# An antibody on the strands and loops of a WGR domain

The surface covered here is a set of beta strands, together with a glycine-rich loop and the start of the chain. It belongs to a WGR domain protein from Planctomycetia, and the binder is an antibody Fv.

Target sequence: MENLIRLAFEAHSIELNRHRHYEITVGRDLFDDWTVAIRYGRVGAGGQAQRWAAKQTADVKRLVSERLRRRLTAKKRIGCPYRLVMLDSAPGLDAAAWLPRELMARFF

Starting design: VH: EVKLVESGPELKKPGETVKISCKASGFTFTDYDINWVKQAPGKGLKWMGWIDSKYGYPTYADDFKGRFAFSLETSASTAYLQINNLKNEDTATYFCARDNSLTWGMEYWGQGTTLTVSS VL: DIVMTQAPATLSVTPGDRVSLSCRASQSISKFLYWYQQKSHESPRLLLKYASTPESGIPSRFSGSGSGSDFTLTINSVEPEDVGMYYCQNNRQTPLTFGGGTKLEIK

The predicted pose of the binder on its target:
Amino acid sequence: MENLIRLAFEAHSIELNRHRHYEITVGRDLFDDWTVAIRYGRVGAGGQAQRWAAKQTADVKRLVSERLRRRLTAKKRIGCPYRLVMLDSAPGLDAAAWLPRELMARFF
Amino acid sequence: EVKLVESGPELKKPGETVKISCKASGFTFTDYDINWVKQAPGKGLKWMGWIDSKYGYPTYADDFKGRFAFSLETSASTAYLQINNLKNEDTATYFCARDNSLTWGMEYWGQGTTLTVSS
Amino acid sequence: DIVMTQAPATLSVTPGDRVSLSCRASQSISKFLYWYQQKSHESPRLLLKYASTPESGIPSRFSGSGSGSDFTLTINSVEPEDVGMYYCQNNRQTPLTFGGGTKLEIK
């Protein structure tokens, strides 16, 4: 049982006093499906957490992409954009293979 | 051996403050979340929330937002539960439990701290 | 918040009986349902993960089934040492709410 990919994003606005975090973790254990865990809220607080299970990697990739696309509308919804602050993956795993290259570029 | 050892029983009066400790050993403290669970006498388990031991970010269930505070002393591998302005309904046993960060299963539990709040 | 409803509240059985404890979630929690056992004057013990996966050291008479919103804990042949409270827990999203519990007792 291990984390395979971890993505962390933050959105900050001093003017609006908004400091949000959004973290996606993809993992797999020896006996189970893929698991996607999402933690989010105000920086400095634990916020909320949810997770999903999927049997196929395509379902994982679709879920992750859908959640990230929703983060791209953050400036419109909450007044500040999300930026990627951490990407971590298991040795030998290409995290970029889980996301379209163009989608990831939108968060730099 | 993974262990969670809680502080001893507490007898308090309404309006006072209590701070319960949960000392961890046998694992890398910053790799796991510490959960707090309340059990009033004769009642079931109630999840109070957890604290991320790496960053110290607490999450509280709605009923425990306000008078309740989770904190850490990372150098001592210790988590704390503080309850301010104690009320009679705070009488309960309070458990700390280490989850597994991937499964969120509370695999290891402290022995529980019995708190009695009475006039 | 996800409400976990357990039934029956109390289950009185004879050793050797096969028993089933029900747990229902107010919305789908997929396979993210955990079971805990608490014997009198003890801390809870994690029994099953992911609705059906036993924790290390759990006797084989304990099994679990279900997915979505309806879950069952089955004890194939109850032993006197199984007396206690059994709690299901939503483990899909915070708050990680517990059910009200089922008390298992021997006649």

Numbering is sequential along each chain rather than by an antibody scheme. All structures are computed, and every effect on binding reflects a calculated interface score, not a measurement.

At the outset, CDR-L3 pairs with the backbone of target A49 and R51, while CDR-L1 and CDR-H3 also gather around that arginine. CDR-H2 lies along target G44 to G47. Each variant is built on and compared with the reference, the best design so far.

## Around target R51 and the nearby aspartates

What happens with heavy-chain Y55K and light-chain R92Q? The pair gives a predicted gain and becomes the reference. Heavy-chain position 55 has no stable contact before or after. Light-chain Q92 keeps the hydrogen bonds to the backbone of target R51 but gives up packing on W52, while heavy-chain Y57 gains contact with target H21 and V43. Removing a positive charge near R51 may help, though neither change is isolated.

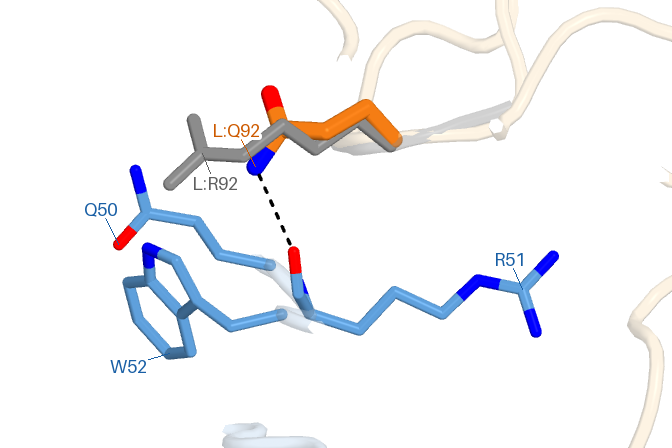
Light-chain R92Q, with the old side chain gray, the new one orange, and target Q50, R51 and W52 blue. These views use one predicted model apiece and draw its polar contacts as dashes; the text follows the consensus of the predictions, so the two can differ.

How do light-chain K31S, Y50V and P95L fare? Predicted binding is reduced. Serine cannot replace the lysine's salt bridges to target D29 and D33, a plausible cause. Valine loses the tyrosine's faint contacts, and position 95 stays clear of the target.

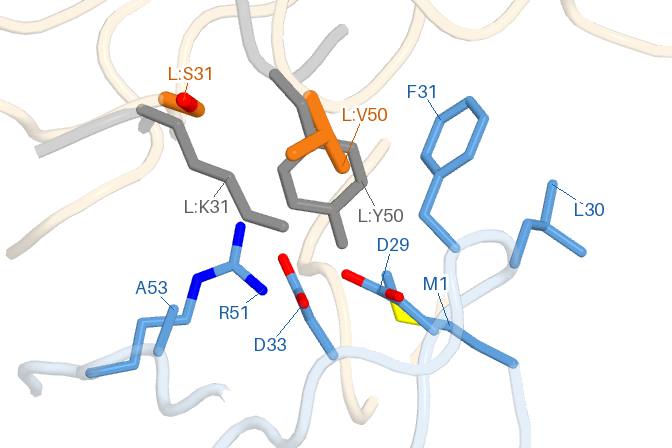
Light-chain Y50V and K31S near target M1, D29, F31 and D33.

What about light-chain Y34S with P95F? This is a large predicted loss. The short serine drops the tyrosine's hydrogen bond to target R51, while F95 finds no lasting contact. Light-chain N91 also loses a bond to that arginine, and light-chain K31 loses its salt bridges, suggesting that Y34 helps organize the area.

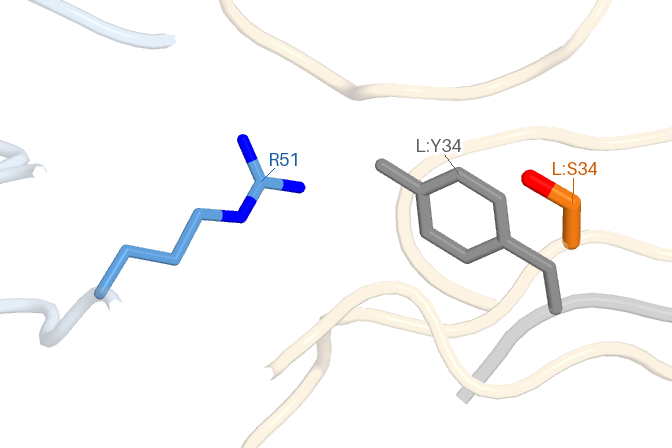
Light-chain Y34S beside target R51.

## The glycine-rich loop and the adjoining strand

Where do heavy-chain Y57N and P58A, plus light-chain F32P, lead? The variant is a poorer predicted binder. Asparagine hydrogen-bonds to the backbone of target A45 but covers less surface than tyrosine, and alanine preserves the backbone bond to target G46. Light-chain P32 only grazes target R51, where phenylalanine lay across R51, W52 and A53. CDR-H3 also loses its backbone bonds to R51.

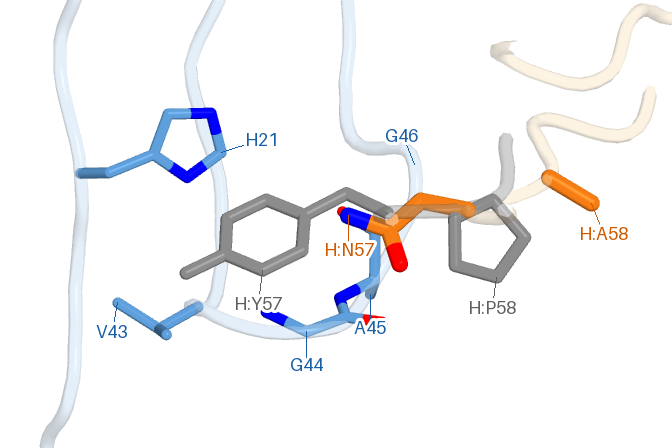
Heavy-chain Y57N and P58A with target H21 and V43 to G46.

What comes of light-chain F32Q and Y50V? The result is far inferior by the score. Glutamine merely brushes target R51 to A53, and valine makes no stable contact. The salt bridges of light-chain K31 disappear, as does the bond from heavy-chain T103 to target R51. A flat ring at light-chain position 32 probably suits this strand better than a flexible polar chain.

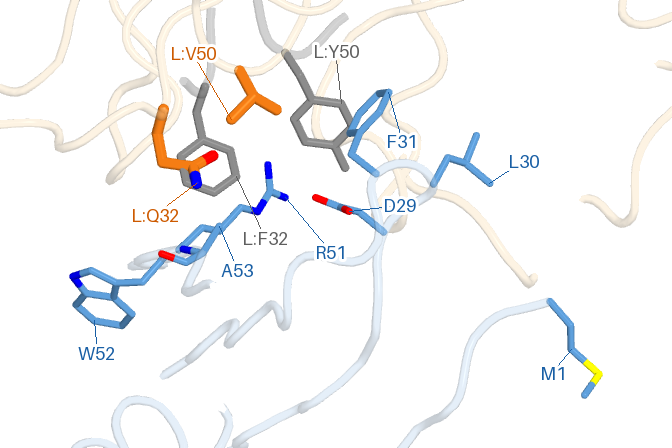
Light-chain F32Q and Y50V with target D29, F31 and R51 to A53.

What does heavy-chain W104Y do alone? It brings a predicted loss. In CDR-H3, tryptophan spans target A49, Q50 and R51, whereas tyrosine misses Q50. The larger ring system seems to cover this stretch better.

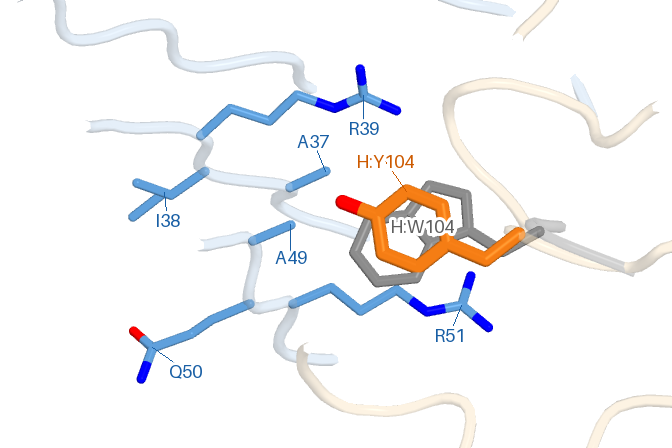
Heavy-chain W104Y with target A37 to R39 and A49 to R51.

And light-chain P95W alone? Predicted binding is essentially unchanged, so the reference stays. Proline has no stable contact, and even tryptophan only skims target G47. This tolerance suggests that the earlier losses involving position 95 arise mainly from the accompanying changes.

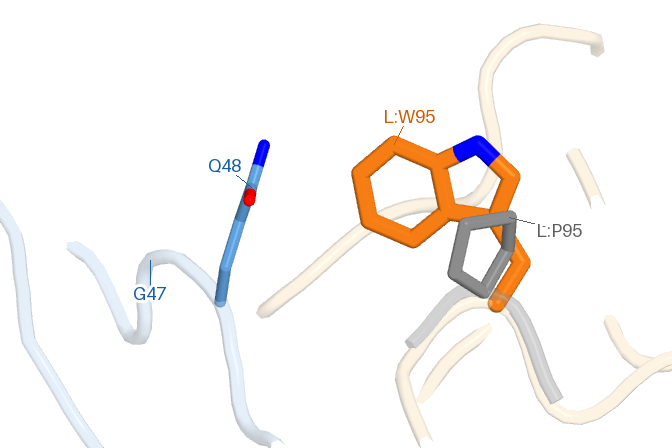
Light-chain P95W near target G47 and Q48.

## The heavy-chain loops and their neighbours

How do heavy-chain T59I and T103M compare? They are about level by the score and are not kept. Isoleucine trades a hydrogen bond to target G47 for packing on G47 and Q48, and heavy-chain P58 loses its backbone bond to target G46. Methionine still touches target M1 and bonds to R51 through its backbone, which needs no particular side chain.

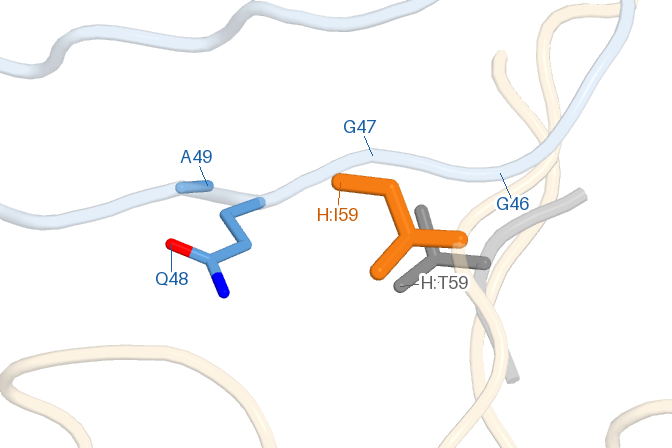
Heavy-chain T59I along target G46 to A49.

What follows from heavy-chain Y57I and L102Q with light-chain T53N? There is no clear predicted gain or loss, and the reference stands. Isoleucine retains target G44 and A45 but not H21 or V43. Glutamine exchanges packing on target E2 and N3 for a bond to M1's backbone, and asparagine still meets target F31. The salt bridge from heavy-chain D33 to target R39 also goes, so it appears dispensable here.

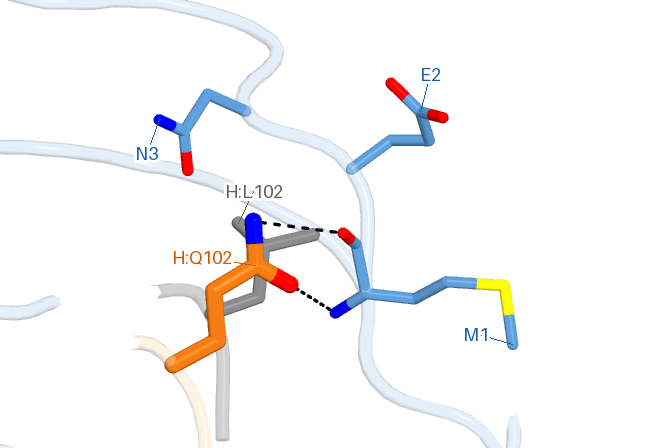
Heavy-chain L102Q beside target M1, E2 and N3.

What if heavy-chain Y57H joins light-chain Y34R? Predicted binding is greatly reduced. Histidine keeps the same contacts as the tolerated isoleucine, which points toward the other change. Arginine replaces a hydrogen bond to target R51 with a nearby positive charge, likely repulsive, and CDR-H3 loses its backbone bonds to R51.

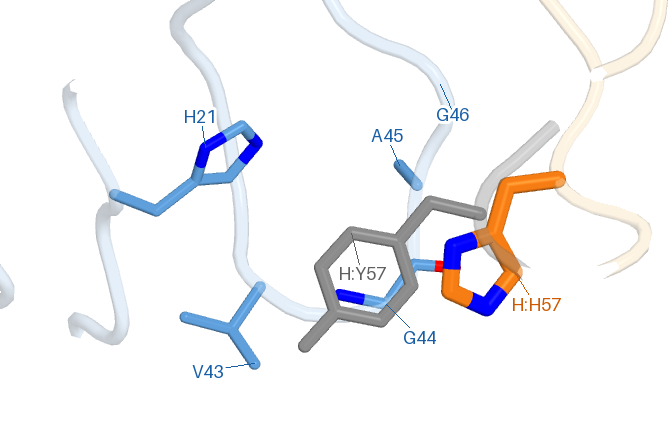
Heavy-chain Y57H with target H21 and V43 to G46.

## CDR-L3 and the surrounding loops

What is the effect of light-chain N91T? Predicted binding is improved, and this variant becomes the reference. Threonine, like asparagine, hydrogen-bonds to target R51 through backbone and side chain, so these contacts do not explain the gain. Its branched shape may steady the loop.

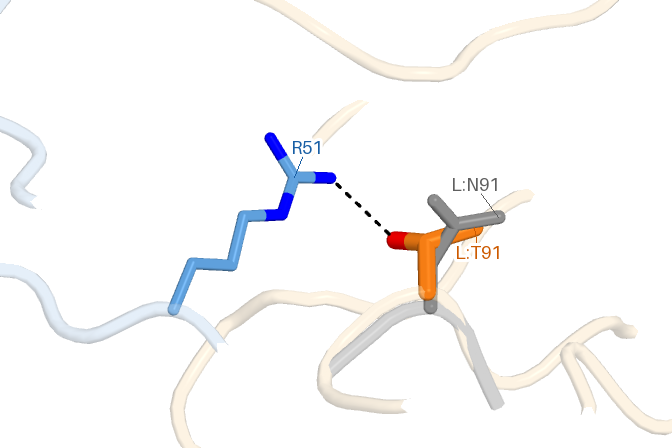
Light-chain N91T beside target R51.

How does the design respond to heavy-chain T59R with light-chain F32W and Y50V? It becomes a much poorer predicted binder. In the reference, these positions meet target G46 and G47, R51 to A53, and F31, respectively. The variant cannot be placed reliably on the target, so its contacts, and the change responsible, are unknown.

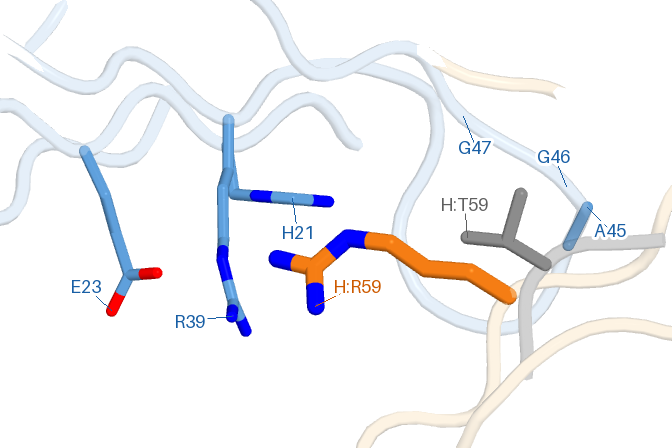
Heavy-chain T59R with target H21, E23, R39 and A45 to G47.

What of heavy-chain K55Y with light-chain P54L and Q92R? The variant is inferior by the score. Heavy-chain K55 forms a salt bridge with target E23 in the current reference, and tyrosine loses it. Light-chain R92 keeps the backbone bonds and adds packing on target R51 and W52, but restores a positive charge there. Light-chain position 54 stays out of contact. The result fits the earlier gain from the opposite changes, without separating them.

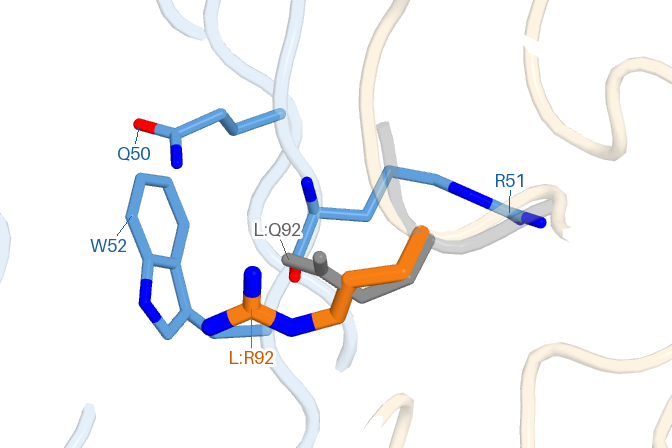
Light-chain Q92R with target Q50, R51 and W52.

## Near target R39 and F31

Do heavy-chain S101G and T103N, with light-chain T53K, shift the balance? Predicted binding stays about the same, and they are not carried forward. Glycine adds a backbone bond to target R39, asparagine keeps the one to R51, and lysine reaches target L30 as well as F31. Extra contacts need not add up to a gain.

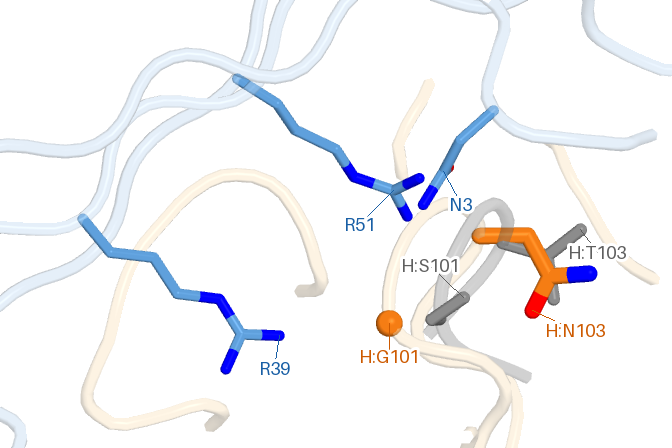
Heavy-chain T103N and S101G with target N3, R39 and R51.

How do heavy-chain D52E and Y57P fare with light-chain Y50R? They produce a predicted loss. Glutamate forms a salt bridge with target R39, but heavy-chain D33 and W50 lose hold of it. Likewise, the new arginine pairs with target D29 and D33 while light-chain K31 loses D29. The added charges seem to compete with existing partners. Proline, meanwhile, no longer reaches target H21 or V43.

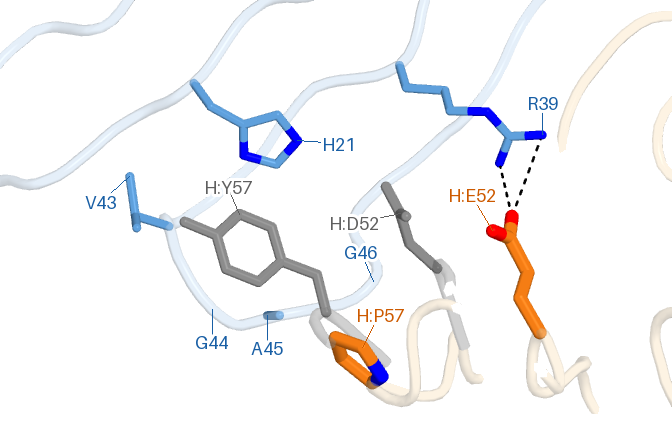
Heavy-chain Y57P and D52E with target H21, R39 and V43 to G46.

What does light-chain T53Y do by itself? It is about even by the score, leaving the reference in place. Like lysine, tyrosine adds target L30 to the contact with F31. This CDR-L2 position appears to accept quite varied side chains.

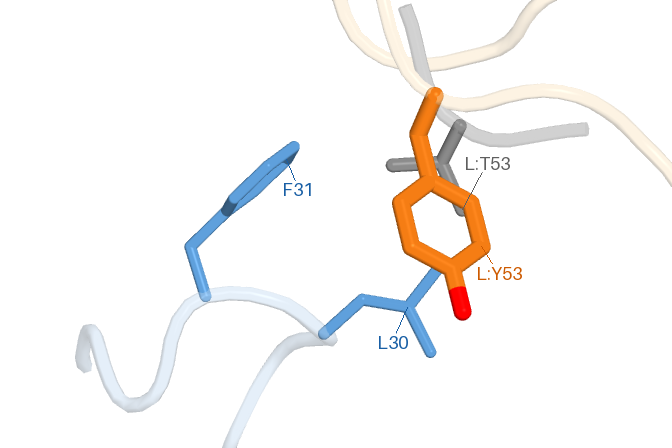
Light-chain T53Y beside target L30 and F31.

## Across the strands to the target's N-terminus

What results from light-chain K31F, T91N and Q92R? The predicted loss is large. No trustworthy pose emerges, so the new contacts cannot be read. Phenylalanine lacks the charge that paired with target D29 and D33, and the other changes undo earlier ones beside target R51. Any of them could contribute.

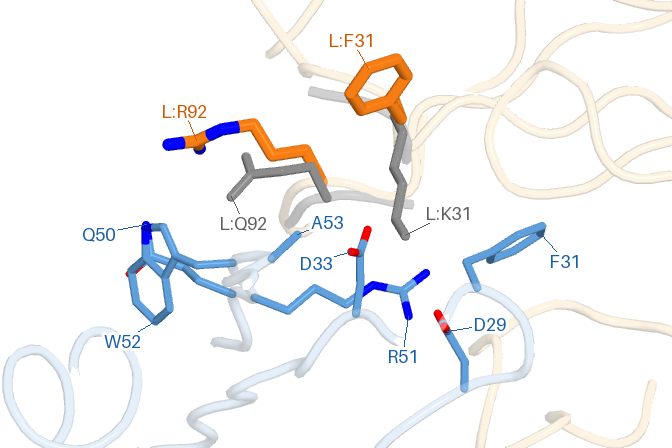
Light-chain Q92R and K31F, laid onto the reference's pose, with target D29, D33, R51 and W52.

And heavy-chain L102F with light-chain E55L and T94S? This is a better predicted binder and becomes the reference. Phenylalanine keeps leucine's contacts with target M1, E2, N3 and R51 and extends to G27, R28 and T35. Serine preserves the bonds to target A49's backbone, trading packing there for a hydrogen bond to Q48. Light-chain position 55 remains off the interface. The ring's broader packing is a plausible reason, though it is not tested alone.

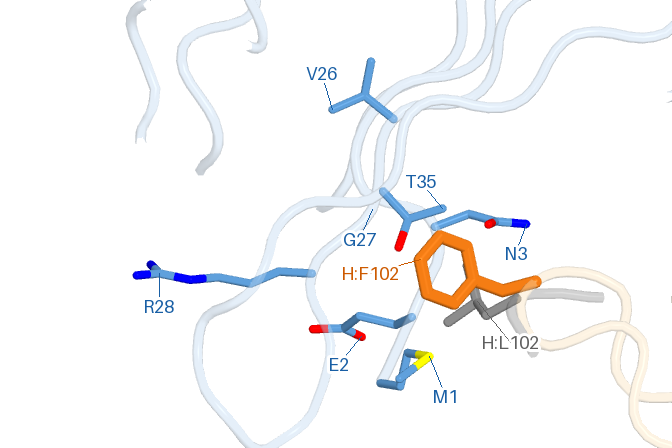
Heavy-chain F102, from L102F, with target M1 to N3, V26 to R28 and T35.

## The whole interface

That variant is the best overall, far superior to the start by the score, with a confidently modelled interface. It carries heavy-chain Y55K and L102F, and light-chain E55L, N91T, R92Q and T94S.

Final design: VH: EVKLVESGPELKKPGETVKISCKASGFTFTDYDINWVKQAPGKGLKWMGWIDSKKGYPTYADDFKGRFAFSLETSASTAYLQINNLKNEDTATYFCARDNSFTWGMEYWGQGTTLTVSS VL: DIVMTQAPATLSVTPGDRVSLSCRASQSISKFLYWYQQKSHESPRLLLKYASTPLSGIPSRFSGSGSGSDFTLTINSVEPEDVGMYYCQNTQQSPLTFGGGTKLEIK

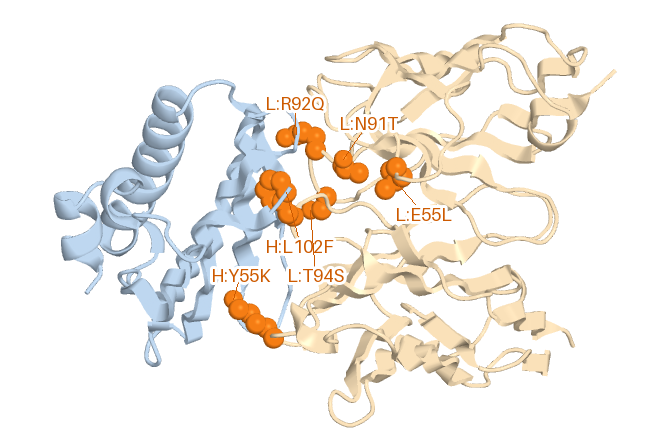
The final complex, with the target pale blue, the binder pale orange and side chains that differ from the start as orange spheres.

The predictions favor a binder built around target R51 and its strand. Hydrogen bonds come from light-chain Y34, T91, Q92 and S94, all uncharged and polar, and from the backbone of heavy-chain positions 102 and 103. Aromatic rings at light-chain 32 and heavy-chain 104 cover the strand, with tryptophan preferred to tyrosine at the latter. Further out, the best design places heavy-chain F102 on the target's N-terminus and light-chain K31 against target D29 and D33.

Light-chain positions 53 and 95 leave room for variation. The predictions argue against combinations that add positive charge beside target R51, replace light-chain K31, F32, Y34 or Y50, or create salt bridges at the expense of existing ones.